# Designing a minibinder for a bacterial PaaI family thioesterase

The target is a bacterial PaaI family thioesterase.

Target sequence: MVEDRLKRLWEFGPMFVEGTPHGAMLGIKFVAIDIDRATLSLPYDKKLVGNKETGVLHGGVLTTLLDQACGLAAIASFKEMMAVATLDLRIDYMRAAEPGKTIIAEAHAYKTTKHIAFVRGIAHEGDVNDPVATSQASFMTTAMGRKSPKKGDRQKAIQELPKPASNPEGQKA

Starting binder sequence: QYSVEKARAEIISPTEVVITLKDGRTFTLKLKPLDASENASIQEGTITDKDGNTYTFRMLVIDNGGKLTVIVYVIRHRKQ

Predicted starting complex, target first:
Amino acid sequence: MVEDRLKRLWEFGPMFVEGTPHGAMLGIKFVAIDIDRATLSLPYDKKLVGNKETGVLHGGVLTTLLDQACGLAAIASFKEMMAVATLDLRIDYMRAAEPGKTIIAEAHAYKTTKHIAFVRGIAHEGDVNDPVATSQASFMTTAMGRKSPKKGDRQKAIQELPKPASNPEGQKA
Amino acid sequence: QYSVEKARAEIISPTEVVITLKDGRTFTLKLKPLDASENASIQEGTITDKDGNTYTFRMLVIDNGGKLTVIVYVIRHRKQ
Repeated sequence: MVEDRLKRLWEFGPMFVEGTPHGAMLGIKFVAIDIDRATLSLPYDKKLVGNKETGVLHGGVLTTLLDQACGLAAIASFKEMMAVATLDLRIDYMRAAEPGKTIIAEAHAYKTTKHIAFVRGIAHEGDVNDPVATSQASFMTTAMGRKSPKKGDRQKAIQELPKPASNPEGQKA
Repeated sequence: QYSVEKARAEIISPTEVVITLKDGRTFTLKLKPLDASENASIQEGTITDKDGNTYTFRMLVIDNGGKLTVIVYVIRHRKQ
């Protein structure tokens, strides 16, 4: 049961992140998911720049990245896959993200009740001990009872976008 | 059986990483060099052991100013 849900989460994660207009527009990539955790990455892209002189990204980019990562971790943390809505998202910024570097968001749903998941997120550039930003969030299931996102409630928007291609350069052991 | 773990990774060269699972087993995998225009990529490798267990290594390879970092998730599938 846990293993079947985990397999479905690995099938769902790329569509949740890369198959939505926001994820595709920003270039957010799915990296990994576990029962109460998700990892996403954001490759640097000049189209996201807010300050052309410095190359510093637009301020909303980190907000979207952390909301997506924390939302996916929240979905993963419910016993059945369910659609969620953000109740609250607070972000502490430690520093500007360095232009040209990929940002990694790691999210952990540290407490999940029947209807609400509480999630921590951290955005970093390869060193979790040197964060760019951290987040504290909560998410609520959007349907009463057992309405899991078995590729249904959230995939309606995802199904309107092309699925991302497989990883570049194929698979290596 | 299907499980996922975040594994310990030790880069031994620009093209090789040693991955250690929580149970102590190790695997050596090849890394593809990053394109000159990219500072990160997602790479995968798959190994099947003698007992038929399949391990998929999903690796986020990051170049931060010449220093490589690898974040590795190992997906284990045991056929039943």

Every structure and outcome here reflects a computational prediction of the interface rather than a laboratory measurement.

## 1. I62M

Binder Ile62 rests against target Ile104, so what happens when it becomes methionine?

I62M is expected to enhance affinity, and this variant becomes the incumbent, the design on which further replacements are made. Met62 touches both Ile104 and Thr102 of the target, probably because its longer, flexible side chain can spread across more surface.

Nearby contacts shift too. Binder Ile71 takes over from binder Leu60 against target Ile104, binder Asn39 leaves target Lys101, and binder Asn64 loses its hydrogen bond to the backbone of target Glu125.

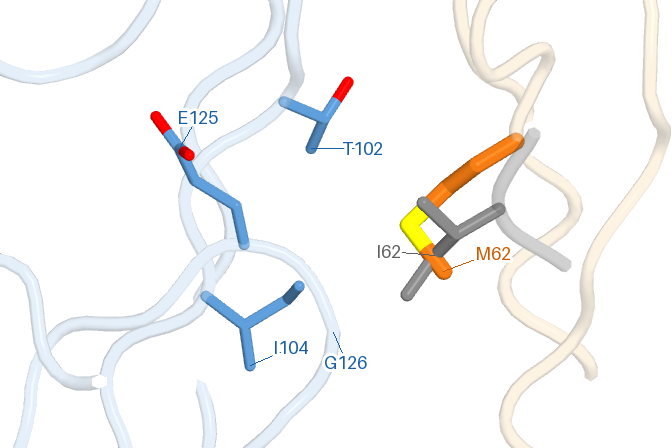
I62M is shown with the old side chain in gray, the new one in orange, and target Thr102, Ile104, Glu125 and Gly126 in blue. These views use one predicted model apiece and draw its polar contacts as dashes; the text follows the consensus of the predictions, so the two can differ.

## 2. R58Q

Binder Arg58 lies against Trp10 on a target helix and hydrogen-bonds to the backbone of Phe30 and Val31 on a target strand. How does glutamine fare in its place?

The replacement is expected to reduce affinity sharply, so Arg58 stays. The variant has no reliably predicted binding position. Glutamine is shorter and lacks arginine's flat, charged guanidinium group, so it probably cannot cover the tryptophan while reaching both backbone partners.

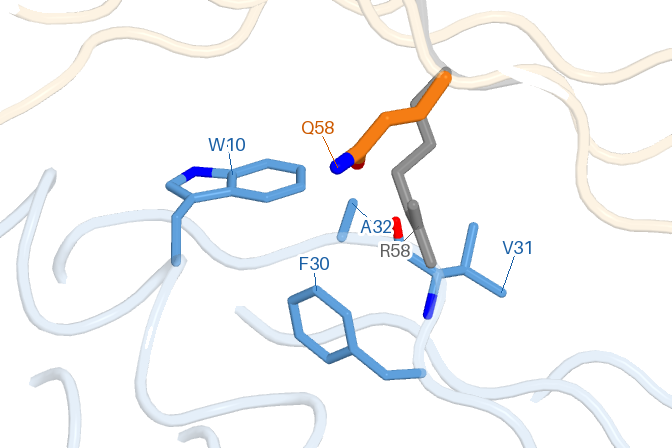
The R58Q variant is overlaid on the earlier design's pose, beside target Trp10, Phe30, Val31 and Ala32.

## 3. E44R

Binder Glu44 sits on a strand and makes no lasting contact with the target. What does reversing its charge with arginine do?

E44R is expected to reduce affinity and is set aside. Arg44 has no consistent target partner either, so the contacts do not explain the loss.

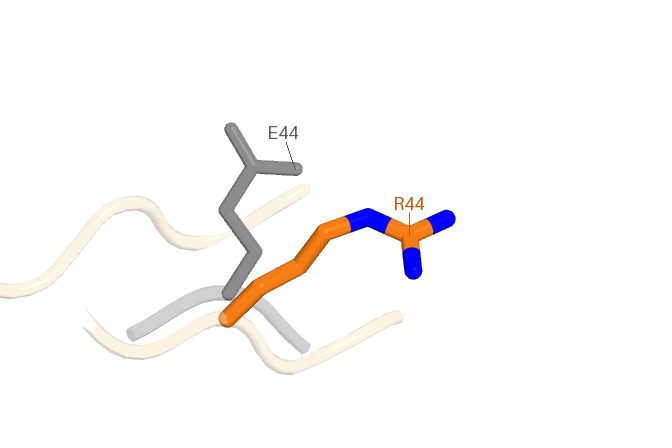
E44R is shown with no target residue close enough to draw.

## 4. R58Y

What follows when tyrosine replaces binder Arg58, which links target Trp10 with the backbone of target Phe30 and Val31?

A large reduction in affinity is expected, and the incumbent stands. The prediction cannot place this variant on the target with confidence. An aromatic ring could in principle lie against tryptophan, but a single hydroxyl is probably a poor substitute for arginine's several hydrogen-bond donors.

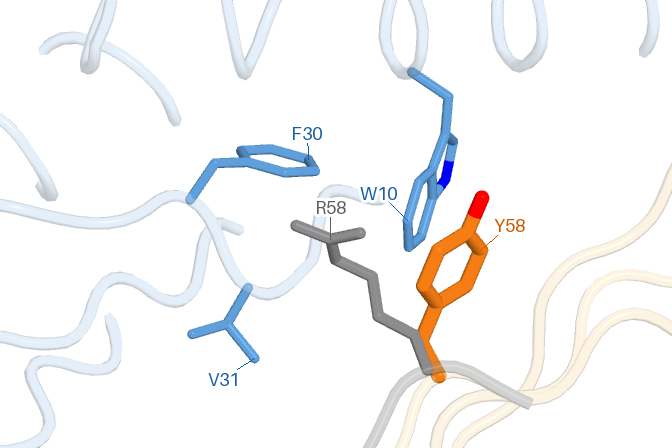
R58Y is shown with target Trp10, Phe30 and Val31.

## 5. Q1G

Gln1, at the start of the binder, touches target Glu3. What is the effect of removing its side chain?

With glycine here, predicted affinity is about the same, and the incumbent keeps Gln1. Gly1 hydrogen-bonds to target Glu3 through its own backbone, which suggests that this end of the binder needs no particular side chain.

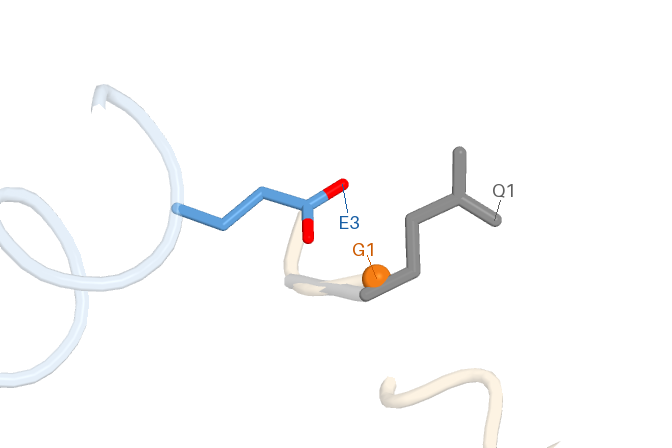
Q1G is shown beside target Glu3.

## 6. N53D

Binder Asn53 shares a strand with Arg58 but has no steady partner on the target. How does the design respond to aspartate there?

This replacement is expected to enhance affinity, and it joins I62M in the incumbent. Asp53 also makes no lasting target contact. The added negative charge might affect the binder's own fold or its longer-range electrostatics, but the contacts offer no explanation.

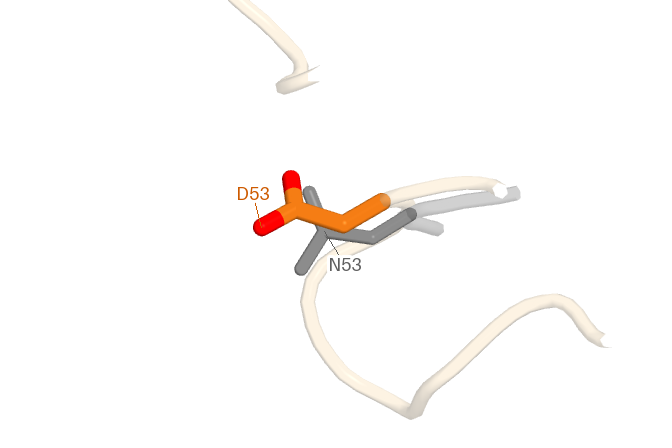
N53D is shown with no target residue near enough to include.

## 7. R58Q

With Asp53 in place, binder Arg58 still meets target Trp10 and the backbone of target Phe30 and Val31. What does glutamine do in this background?

It is again expected to reduce affinity greatly, and the variant is dropped. No dependable binding arrangement emerges, so whatever Asp53 contributes does not appear to make up for the missing arginine.

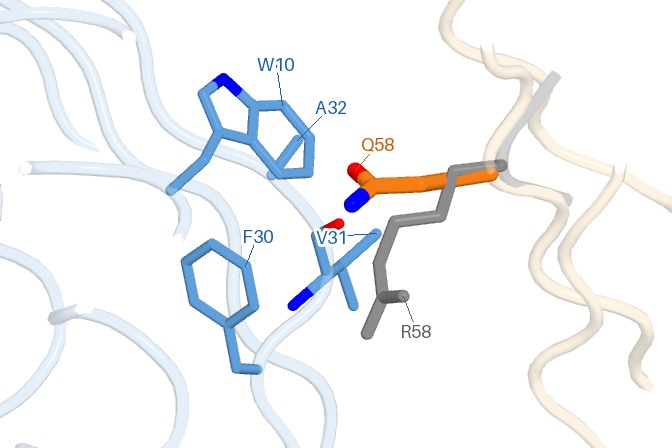
R58Q is superimposed on the earlier design's pose, with target Trp10, Phe30, Val31 and Ala32.

## 8. Q43N

Binder Gln43 is a strand residue with no persistent target contact. What comes of shortening it by one carbon to asparagine?

Q43N is expected to reduce affinity substantially, so Gln43 remains. Asn43 likewise has no steady partner. Elsewhere, binder Asp35 gains packing and a salt bridge with target Lys29, and the backbone of binder Gln1 hydrogen-bonds to target Glu3.

These gains do not explain the loss. One possibility is that asparagine, which generally suits strands less well than glutamine, unsettles the binder's sheet.

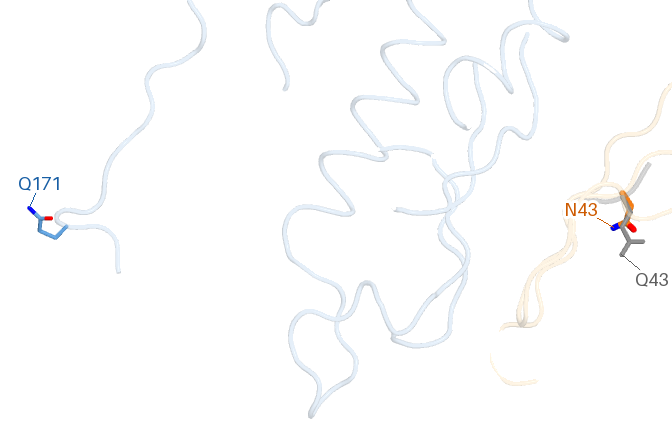
Q43N is shown with target Gln171.

## 9. N64Q

Binder Asn64 only grazes the target loop residues Lys101, Thr102 and Glu125. What comes of lengthening it by one carbon to glutamine?

Enhanced affinity is expected, and the incumbent now carries N64Q alongside I62M and N53D. Gln64 settles against target Lys101 and Thr102 and hydrogen-bonds to the backbone of target Thr102 and Glu125. The extra length probably brings its amide within reach of both loops.

Meanwhile, binder Asn39 gives up its contact with target Pro43 and its hydrogen bond to target Thr102, while binder Gln1 gains a backbone hydrogen bond to target Glu3.

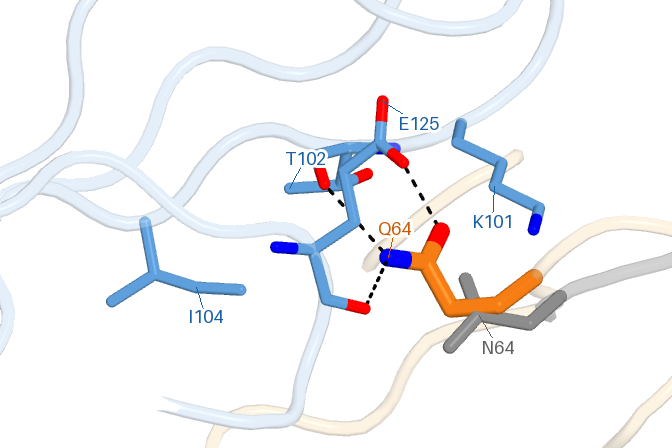
N64Q is shown among target Lys101, Thr102, Ile104 and Glu125.

## 10. R58Q

In the incumbent with Gln64, binder Arg58 retains its contacts with target Trp10, Phe30 and Val31. How does glutamine at position 58 fare now?

Once more it is expected to reduce affinity steeply, and Arg58 is kept. This time the binder is modelled in a different pose, with Gln58 touching target Gly60 and hydrogen-bonding to target Thr63. Together with the other variants at this position, that suggests arginine anchors the binder at its original site.

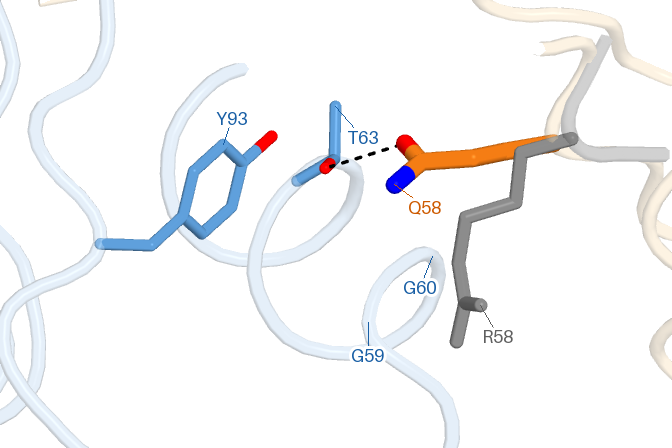
For R58Q, the old binder is laid onto the new pose near target Gly59, Gly60, Thr63 and Tyr93.

## 11. Y2F

Binder Tyr2 leans on Glu3 and Lys7 of the target helix. What changes when phenylalanine takes its place, removing the hydroxyl?

Affinity is expected to stay roughly level, and the incumbent retains Tyr2. Phe2 lies along target Leu6, Lys7 and Trp10, and its backbone hydrogen-bonds to target Glu3. The two rings seem to offer comparable ways of covering the helix.

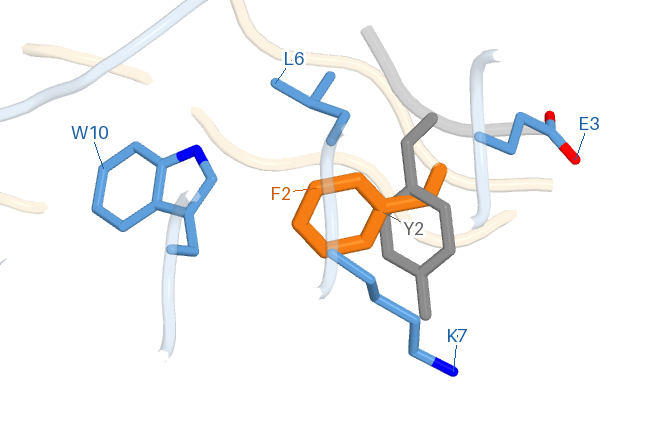
Y2F is shown with target Glu3, Leu6, Lys7 and Trp10.

## 12. Q1E

Binder Gln1 now touches target Glu3 and also hydrogen-bonds to it through the binder backbone. What does glutamate do here?

Little change in affinity is expected, and the replacement is not carried forward. Glu1 keeps both contacts while bringing two negative charges close together. Water around the chain end may soften the repulsion, and, as with glycine, the side chain appears to matter little.

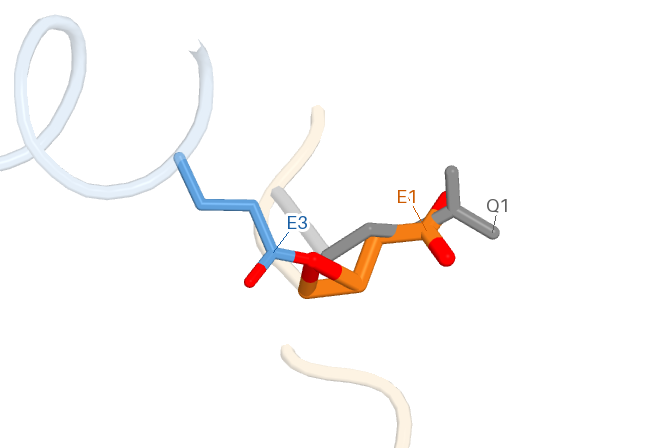
Q1E is shown next to target Glu3.

## 13. I71Y

Binder Ile71 sits against target Ile104, so how does the larger, aromatic tyrosine compare?

I71Y is expected to reduce affinity, leaving the incumbent unchanged. Tyr71 still touches target Ile104, adds target His124 and Gly126, and hydrogen-bonds to the Gly126 backbone. The added contacts do not account for the decline, though fitting the bulky ring or stripping water from its hydroxyl may cost more than they return.

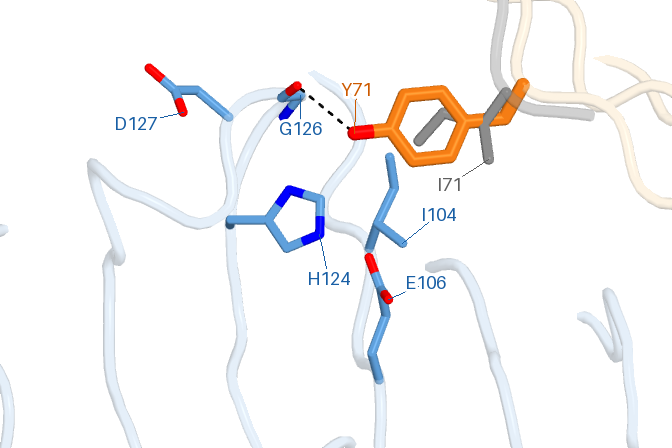
I71Y is shown with target Ile104, Glu106, His124, Gly126 and Asp127.

## 14. A40W

Binder Ala40 contacts target Pro43 and Thr102. What happens when it becomes tryptophan?

The variant is expected to reduce affinity severely and is discarded. Its placement on the target becomes uncertain. Alanine's methyl group probably occupies a spot where the two proteins approach too closely to admit an indole ring.

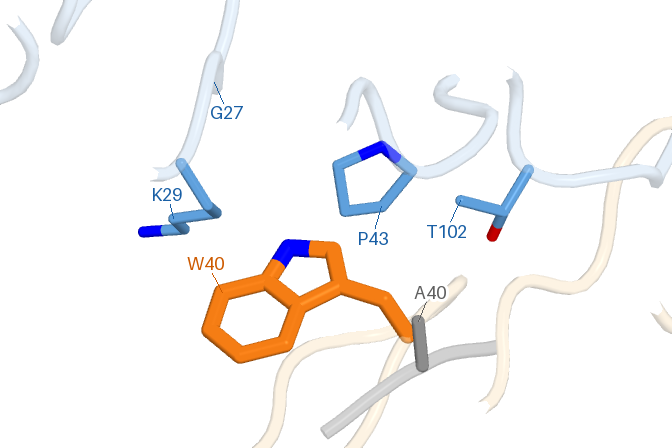
The A40W variant is overlaid on the earlier design's pose, near target Gly27, Lys29, Pro43 and Thr102.

## 15. Y73F

Binder Tyr73 covers target Val31, Ala32 and Thr39 and hydrogen-bonds to that threonine. How does phenylalanine behave in the same place?

Predicted affinity barely moves, so Tyr73 stays. Phe73 covers the same residues without the hydrogen bond, which suggests that the ring supplies most of this position's contribution.

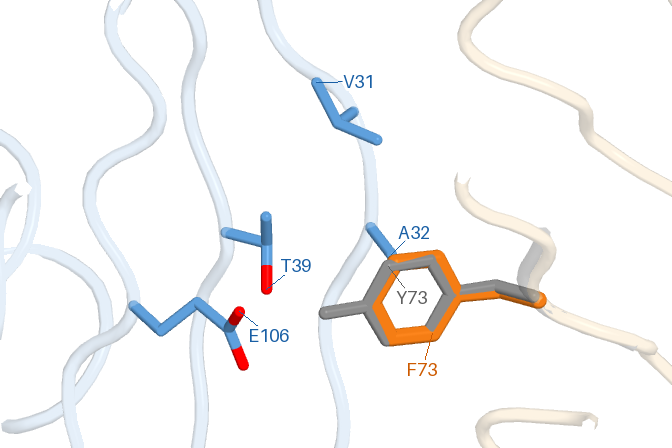
Y73F is shown with target Val31, Ala32, Thr39 and Glu106.

## The resulting design and what the target favors

The best design combines I62M, N53D and N64Q. Together they are expected to enhance affinity greatly over the starting binder, and the interface is predicted with confidence.

Final binder sequence: QYSVEKARAEIISPTEVVITLKDGRTFTLKLKPLDASENASIQEGTITDKDGDTYTFRMLVMDQGGKLTVIVYVIRHRKQ

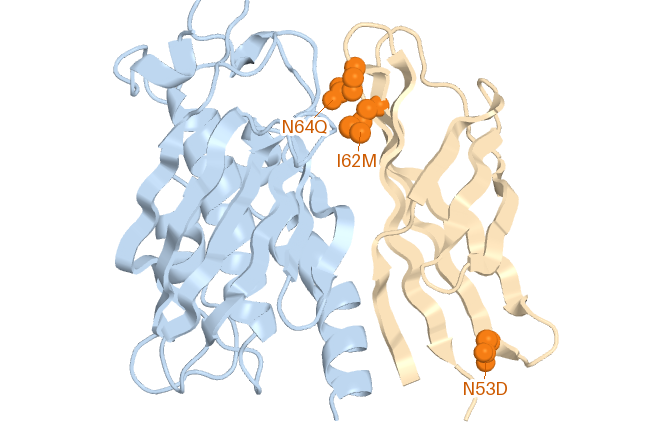
The whole final complex is shown with the target in pale blue, the binder in pale orange, and side chains that differ from the start as orange spheres.

Above all, the predictions favor arginine at binder position 58, against target Trp10 and the backbone of target Phe30 and Val31. They also favor reach farther along that binder strand: a flexible, hydrophobic methionine at 62 over target Thr102 and Ile104, and glutamine at 64 to hydrogen-bond with the target's loop backbones. Binder position 40 does better with small alanine than with tryptophan, and 71 with compact isoleucine than with tyrosine.

Either tyrosine or phenylalanine serves at binder positions 2 and 73, and position 1 tolerates both replacements tried. Binder Val4 and Ile75 against target Trp10, binder Leu60 against target Val31, and the salt bridge from binder Lys6 to target Glu106 also belong to the modelled interface, though none is tested by replacement.

Away from direct contacts, the predictions prefer Gln43, Glu44 and Asp53 in the binder, for reasons that remain unclear. They weigh against giving up Arg58, putting bulky rings at 40 or 71, and assuming that extra contacts alone mean higher predicted affinity.